Engineer: The target is aristolochene synthase, with this sequence: MATFVANLGLSLFLAHLSKIVVPLSAVHTPVISYQPNLAYPVHNDAGVESPPPSPTGKADVPLASRFKVRCHPLEPEVTNQVNEYFLTHWPFKDDKAKKKFVGAGFSYVTCLYFPMAKDDRIQFACKLLTLLFLIDDLLEDMSFKDGSAYNEKLIPIARGDVLPDRKVPAEWIMYYLWESMRTHDRDLADGILEPTFTFMRAQTDKSRLTIKEMGPYLTYREKDVGKA

The starting nanobody, numbered sequentially along its chain, is: QVQLQESGGGLVQAGGSLRLSCAASGNTPNIIIMGWYRQAPGKERELVAGINNYGVTDYADSVKGRFTISRDNAKNTVYLQMNSLKPEDTAVYYCAVAKLRFSSGDLLEEYWGQGTQVTVSS

Modelled complex:
Amino acid sequence: MATFVANLGLSLFLAHLSKIVVPLSAVHTPVISYQPNLAYPVHNDAGVESPPPSPTGKADVPLASRFKVRCHPLEPEVTNQVNEYFLTHWPFKDDKAKKKFVGAGFSYVTCLYFPMAKDDRIQFACKLLTLLFLIDDLLEDMSFKDGSAYNEKLIPIARGDVLPDRKVPAEWIMYYLWESMRTHDRDLADGILEPTFTFMRAQTDKSRLTIKEMGPYLTYREKDVGKA
Amino acid sequence: QVQLQESGGGLVQAGGSLRLSCAASGNTPNIIIMGWYRQAPGKERELVAGINNYGVTDYADSVKGRFTISRDNAKNTVYLQMNSLKPEDTAVYYCAVAKLRFSSGDLLEEYWGQGTQVTVSS
Repeated sequence: MATFVANLGLSLFLAHLSKIVVPLSAVHTPVISYQPNLAYPVHNDAGVESPPPSPTGKADVPLASRFKVRCHPLEPEVTNQVNEYFLTHWPFKDDKAKKKFVGAGFSYVTCLYFPMAKDDRIQFACKLLTLLFLIDDLLEDMSFKDGSAYNEKLIPIARGDVLPDRKVPAEWIMYYLWESMRTHDRDLADGILEPTFTFMRAQTDKSRLTIKEMGPYLTYREKDVGKA
Repeated sequence: QVQLQESGGGLVQAGGSLRLSCAASGNTPNIIIMGWYRQAPGKERELVAGINNYGVTDYADSVKGRFTISRDNAKNTVYLQMNSLKPEDTAVYYCAVAKLRFSSGDLLEEYWGQGTQVTVSS
């Protein structure tokens, strides 16, 4: 029950975000262009392909089953900018946490999910999703009650109704991201506001696994691409 | 790129008042928070008061009821009215602004004034 609600909440949030960042004309275009079976070695020959350095075999995949991976054209630039932003401002515990963050590839995965997003909006999507995942990591170390209180404090900050504590990165990153989105396009930013709060409330219920479930699925695809 | 001009500091007796002003000039579009910080010798810099574009304010507990922050959006100027001053309010007061930046992917720019001394004598 709780896991289903959390998975539905993430799916609904991503659908709302798609309407904000993707041109209306492209909303009717299939966005799925990445197939899991193309990202793994498909050598049923008893794993003969040892752990070769990552570039999976591609010549052995039948042409009929190969789809081109669609990724947002700005992915390299946006990934670098968003990673640098959070590496600078987010309070990672140590260098291991920073390497884990970079390896998770939240911006890369976001660019795979929204390959048709407008060029001037894809960075906002990457920052928003990255922030929500980083907050979920913090919530893992909290009780559900404390995590709910943490997220409920962030909600009026995202609205601009409460100023952030400059010493608390989650607060001022949330505040500045939302002010930036509203300044860029107020109507569209307002369109994702309540869906974001619905998602945040769901991540503190009994649903912490939902964000991690999305992350592992998307990270799984990235491992075959990102070792270059 | 944003210049901050502070004024209004000085020496005052306990129980007195001062009004600090800070005018922002230069590339001022997208300033979203203006505020005042202070730093006493040997102490960390602390927030005194902040105000956003919507008039929402925040105050340090130690100054609530005595200090009032306000802004004039047309002049890009922030004010700090400091009443019932105490010797503990003695510090260098810094004007600060937070500005949105859309290029290069860095959303946050902060600009700081050079500081103005406030000294409250007993």

Analyst: All structures and binding effects discussed here are computed, not measured experimentally.

Engineer: What does the binder mutation G50D do in the first round?

Analyst: It is predicted to be severely damaging. Gly50 in CDR2 only grazes the target's Leu163, and with aspartate no reliable binding arrangement emerges. A charge beside that hydrophobic side chain may be unfavorable in this design. The starting sequence remains the reference.

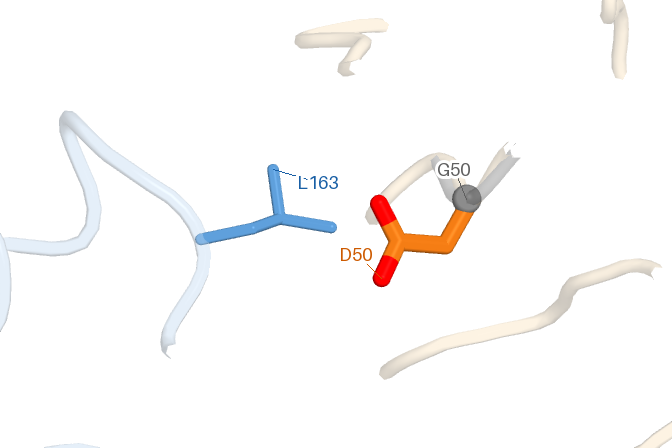
G50D overlaid on the earlier pose, with the old residue gray, the new one orange and target Leu163 blue. Here and below, any dashes link polar atoms that lie close in one sampled model; the discussion ignores those that don't recur across predictions.

Engineer: What about A98Y with L100S, in CDR3?

Analyst: This variant is expected to be a much weaker binder and is dropped. Ala98 rests against target Tyr176, and Leu100 against Glu179 and Ser180. The mutant cannot be placed reliably, so crowding by tyrosine and lost leucine packing are both possible causes.

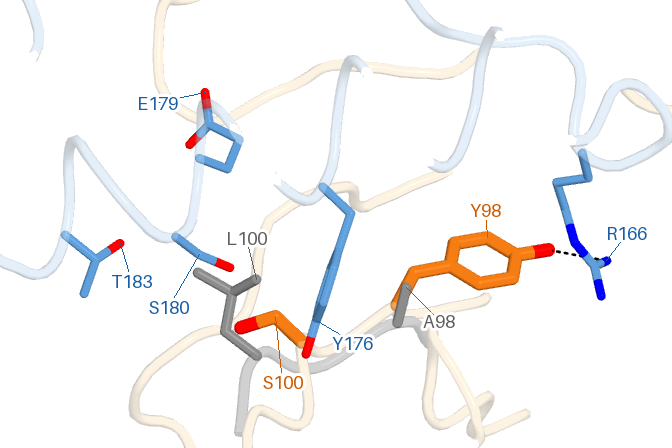
A98Y and L100S with target Arg166, Tyr176, Glu179, Ser180 and Thr183.

Engineer: And F102D, further along that loop?

Analyst: The modelled interaction gets stronger, making this the reference. Phe102 lies against target Phe124, Ser180 and Thr183, whereas Asp102 has no lasting contact. However, binder Asp106 gains a salt bridge to target Lys127, and binder Glu110 settles against target Arg166. The benefit may come from the loop repositioning.

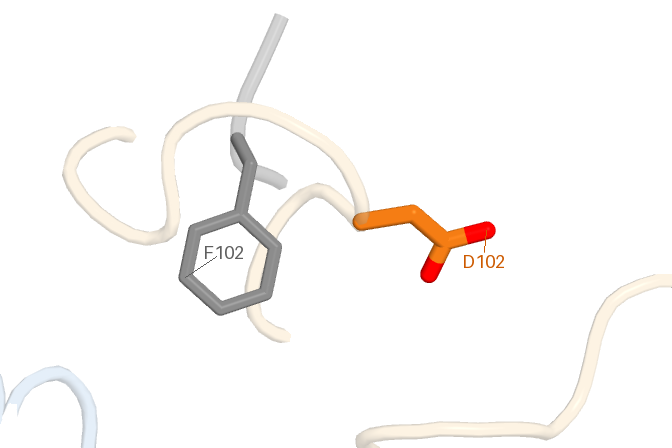
F102D with the old binder overlaid on the new pose and no target residue near enough to draw.

Engineer: How do N53R and G105R fare together?

Analyst: The variant is predicted to bind far more tightly and becomes the reference. In CDR2, Asn53 hardly reaches target Glu179, while the longer, positive Arg53 forms a salt bridge with it and a hydrogen bond to Thr183. Binder position 105 switches its backbone hydrogen bond from target Ser180 to Lys127. Charge pairing plausibly helps, but the mutations' effects cannot be separated.

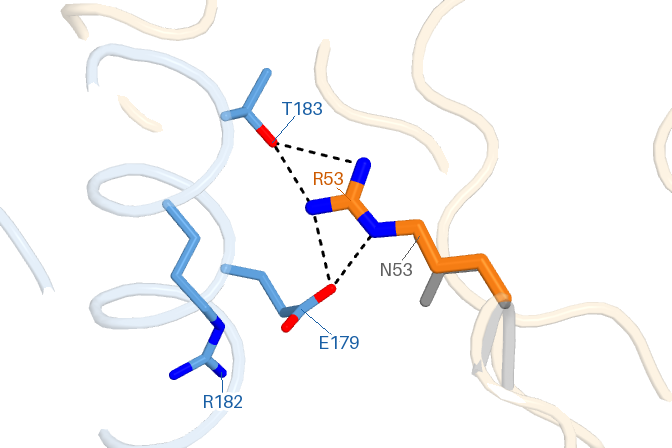
N53R with target Glu179, Arg182 and Thr183.

Engineer: Suppose A98Y is paired with S103N?

Analyst: That is predicted to be tolerated, without a gain, so the reference stays. Tyr98 only skims target Arg166 and Tyr176, and Asn103 loses serine's faint contact with Ser180 and Thr183. This casts suspicion on L100S in the earlier pair, although the surrounding sequence has changed.

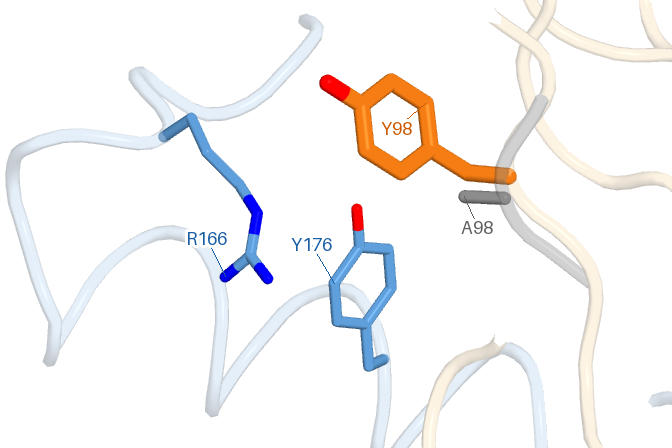
A98Y with target Arg166 and Tyr176.

Engineer: What happens with D106E and L108H in CDR3?

Analyst: They are predicted to be advantageous, and both enter the reference. Asp106's salt bridge to target Lys127 gives way to a hydrogen bond from the longer Glu106 to His89. His108 keeps leucine's contact with target Tyr176 and adds Trp172, aromatic neighbors that may suit its ring. Binder Ile33, Tyr37 and Leu107 also gain packing, so the benefit may be distributed.

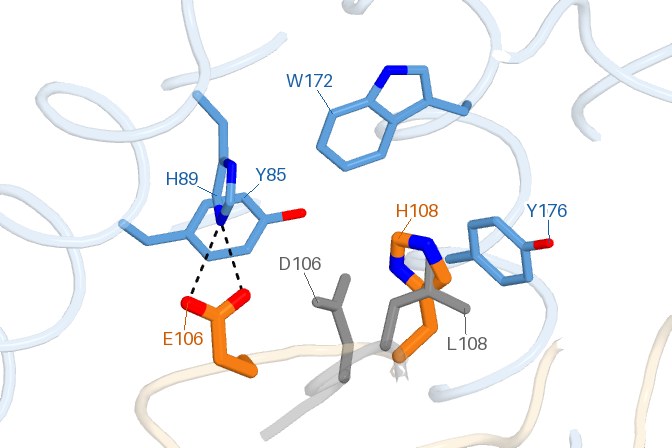
D106E and L108H, with the old binder overlaid on the new pose, beside target Tyr85, His89, Trp172 and Tyr176.

Engineer: How about N52D with L100E?

Analyst: The modelled interaction gets much weaker, and neither is kept. Asn52 hydrogen-bonds to the target's Gly160 backbone and Tyr175, while Leu100 lies against Glu179, Ser180 and Thr183. The mutant has no dependable placement. Aspartate lacks asparagine's side-chain hydrogen-bond donor, and glutamate could repel Glu179; either might be responsible.

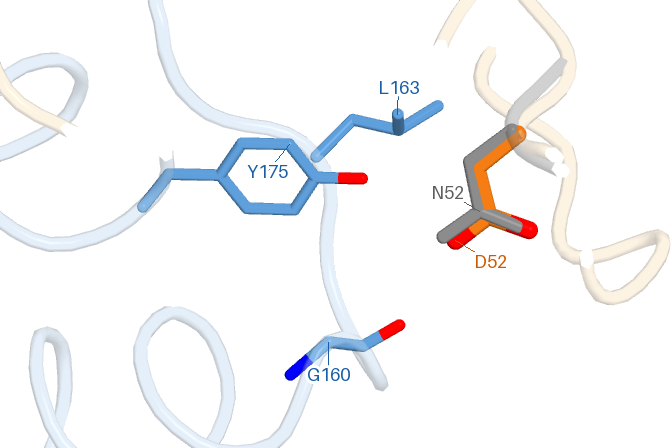
N52D overlaid on the earlier pose, with target Gly160, Leu163 and Tyr175.

Engineer: What does L107M do?

Analyst: Predicted binding is essentially unchanged, so leucine stays. Both side chains nestle against target Tyr85, Tyr176 and Leu177, and methionine also reaches Lys127. This patch seems to accept either hydrophobic residue.

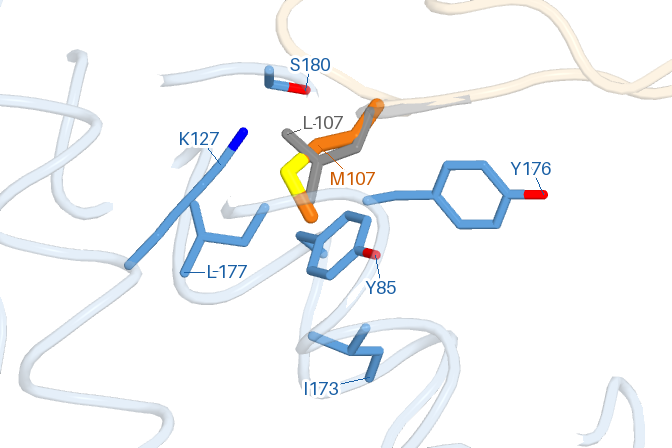
L107M with target Tyr85, Lys127, Ile173, Tyr176, Leu177 and Ser180.

Engineer: And A98E together with R105K?

Analyst: The variant is expected to bind about as well, leaving the reference unchanged. Glu98 adds a salt bridge to target Arg166 and a hydrogen bond to Tyr176. Binder Arg105, which now contacts target Gln81 and pairs with Glu84, becomes a lysine that merely brushes Gln81 and Tyr85. Gain and loss may cancel.

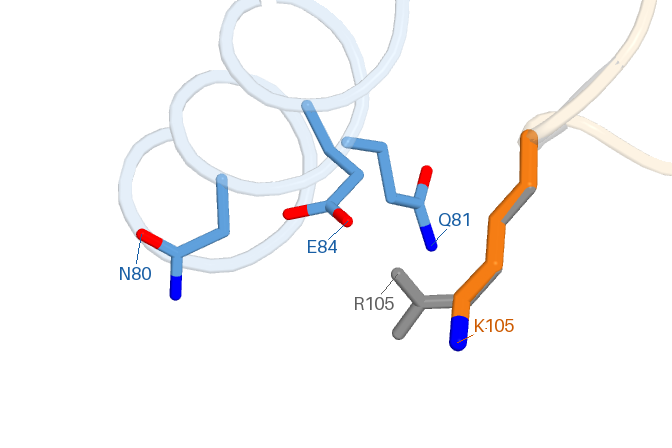
R105K with target Asn80, Gln81 and Glu84.

Engineer: What about D58Y in CDR2?

Analyst: It is predicted to be tolerated but is not adopted. Aspartate and tyrosine both lean on target Leu163, suggesting that this contact depends little on charge or size.

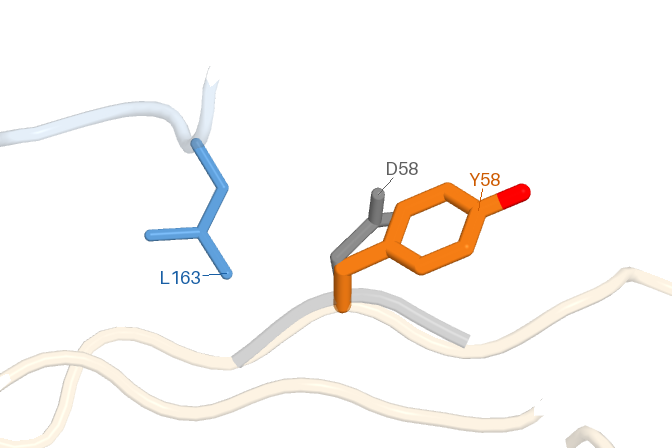
D58Y with target Leu163.

Engineer: How does G50T fare?

Analyst: The modelled interaction holds steady, and glycine stays. Threonine, like glycine, scarcely meets target Leu163. Binder Ile33 loses its contacts with target Leu163 and Pro164, apparently at little cost.

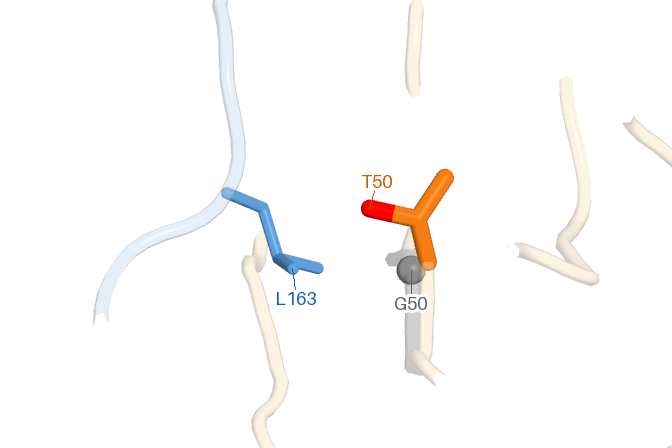
G50T with target Leu163.

Engineer: What comes of V56A with S104D?

Analyst: Expected binding is similar, so neither carries forward. Alanine preserves valine's contact with target Asp161. Asp104 keeps serine's hydrogen bond to target Gln81, while its backbone bond moves from Lys127 to Gln123. Binder Tyr54 gains contacts with target Gly160 and Arg182, without evident benefit.

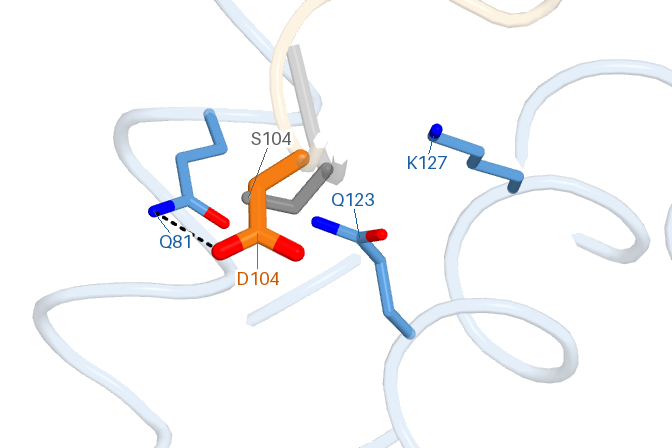
S104D with target Gln81, Gln123 and Lys127.

Engineer: And I32V in CDR1, with Y54R?

Analyst: The pair is predicted to be neutral, and the reference stands. The shorter Val32 retains target Tyr176 but loses Tyr175 and Glu179. Arg54 trades tyrosine's hydrogen bond to target Glu179 for a salt bridge with Asp161 and bonds to the Arg159 and Gly160 backbones. These may offset the lost packing.

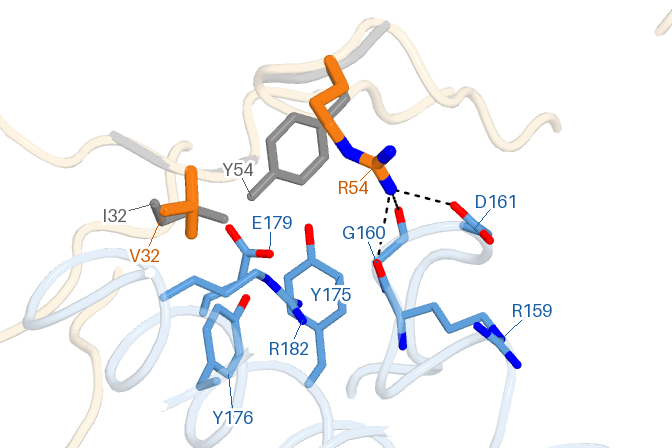
I32V and Y54R with target Arg159, Gly160, Asp161, Tyr175, Tyr176 and Glu179.

Engineer: What do I33V and E110D do?

Analyst: They leave modelled binding about level and are not kept. Val33 holds target Tyr175 but gives up isoleucine's reach to Leu163 and Pro164. Asp110 preserves the salt bridge with target Arg166, so charge may matter more than length there.

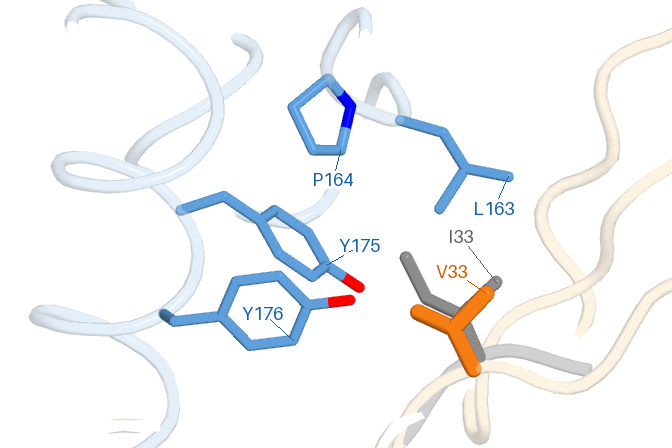
I33V with target Leu163, Pro164, Tyr175 and Tyr176.

Engineer: How about N52Y with V56K?

Analyst: This variant is predicted to bind far more weakly and is set aside. Tyr52 bonds to the target backbone at Gly160, Val162 and Leu163 but loses asparagine's hydrogen bond to Tyr175. Lys56 adds a bond to target Asp161's backbone. Meanwhile, binder Tyr54 loses target Glu179, and binder Ile33 loses Pro164. The bulkier residues may displace CDR2, though neither can be blamed alone.

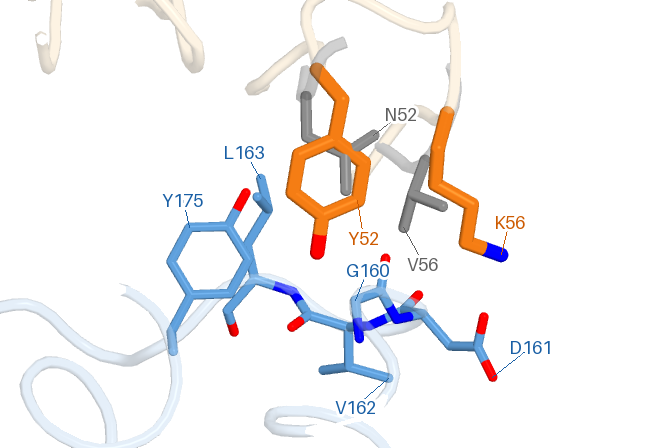
N52Y and V56K with target Gly160, Asp161, Val162, Leu163 and Tyr175.

Engineer: And a round combining G50D with A98I?

Analyst: The combination is predicted to be tolerated, without replacing the reference. Asp50 lightly touches target Leu163 and Arg166, while Ile98 adds Arg166 to alanine's Tyr176 contact. Binder Tyr37 gains a hydrogen bond to Arg166, and binder Ile33 loses some packing. The earlier harm from G50D thus seems to depend on context, whether Ile98 or the accumulated mutations.

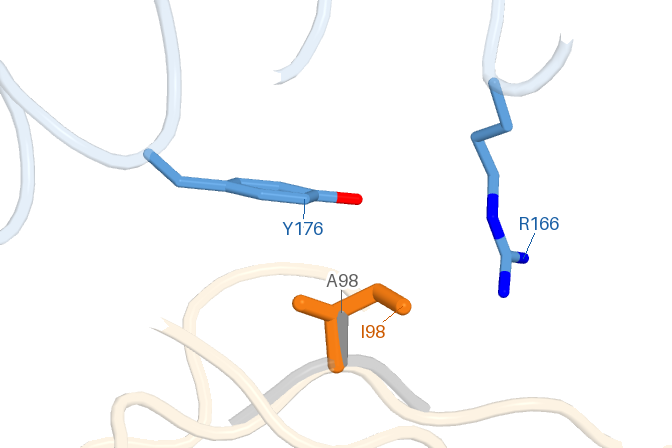
A98I with target Arg166 and Tyr176.

Engineer: Which design is best overall?

Analyst: The one carrying N53R, F102D, G105R, D106E and L108H. It has a confidently modelled interface and is expected to be a much stronger binder than the start: QVQLQESGGGLVQAGGSLRLSCAASGNTPNIIIMGWYRQAPGKERELVAGINRYGVTDYADSVKGRFTISRDNAKNTVYLQMNSLKPEDTAVYYCAVAKLRDSSRELHEEYWGQGTQVTVSS

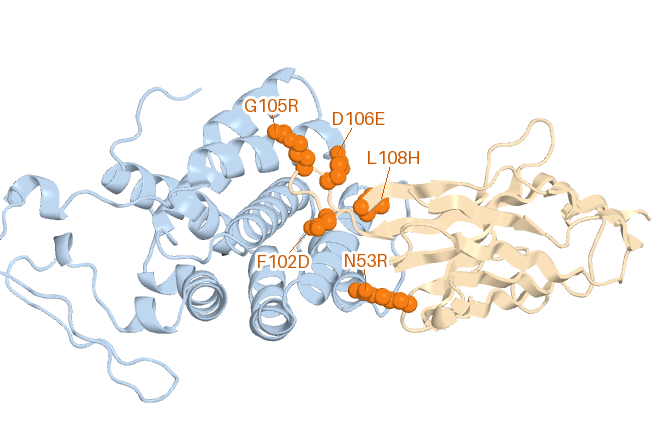
The final complex, with the target pale blue, the binder pale orange and the mutated side chains as orange spheres.

Engineer: What does this target want from a binder?

Analyst: The predictions favor hydrophobic side chains at binder positions 32, 33, 100 and 107, against the target helix spanning Tyr175 to Thr183, with His108 beside target Trp172 and Tyr176. Around these they favor polar partners: Asn52 for target Gly160 and Tyr175, Arg53 for Glu179, Arg105 for Glu84, Glu106 for His89, and an acid at 110 for Arg166. Much of this evidence comes from paired mutations.

At binder position 102, aspartate is preferred to phenylalanine despite having no steady contact. Positions 58 and 98 accept varied side chains in the later designs, where extra contacts alone bring no predicted gain. The predictions argue against replacing Asn52 or Leu100, since every pair altering either is severely damaging, and for caution with aspartate at 50.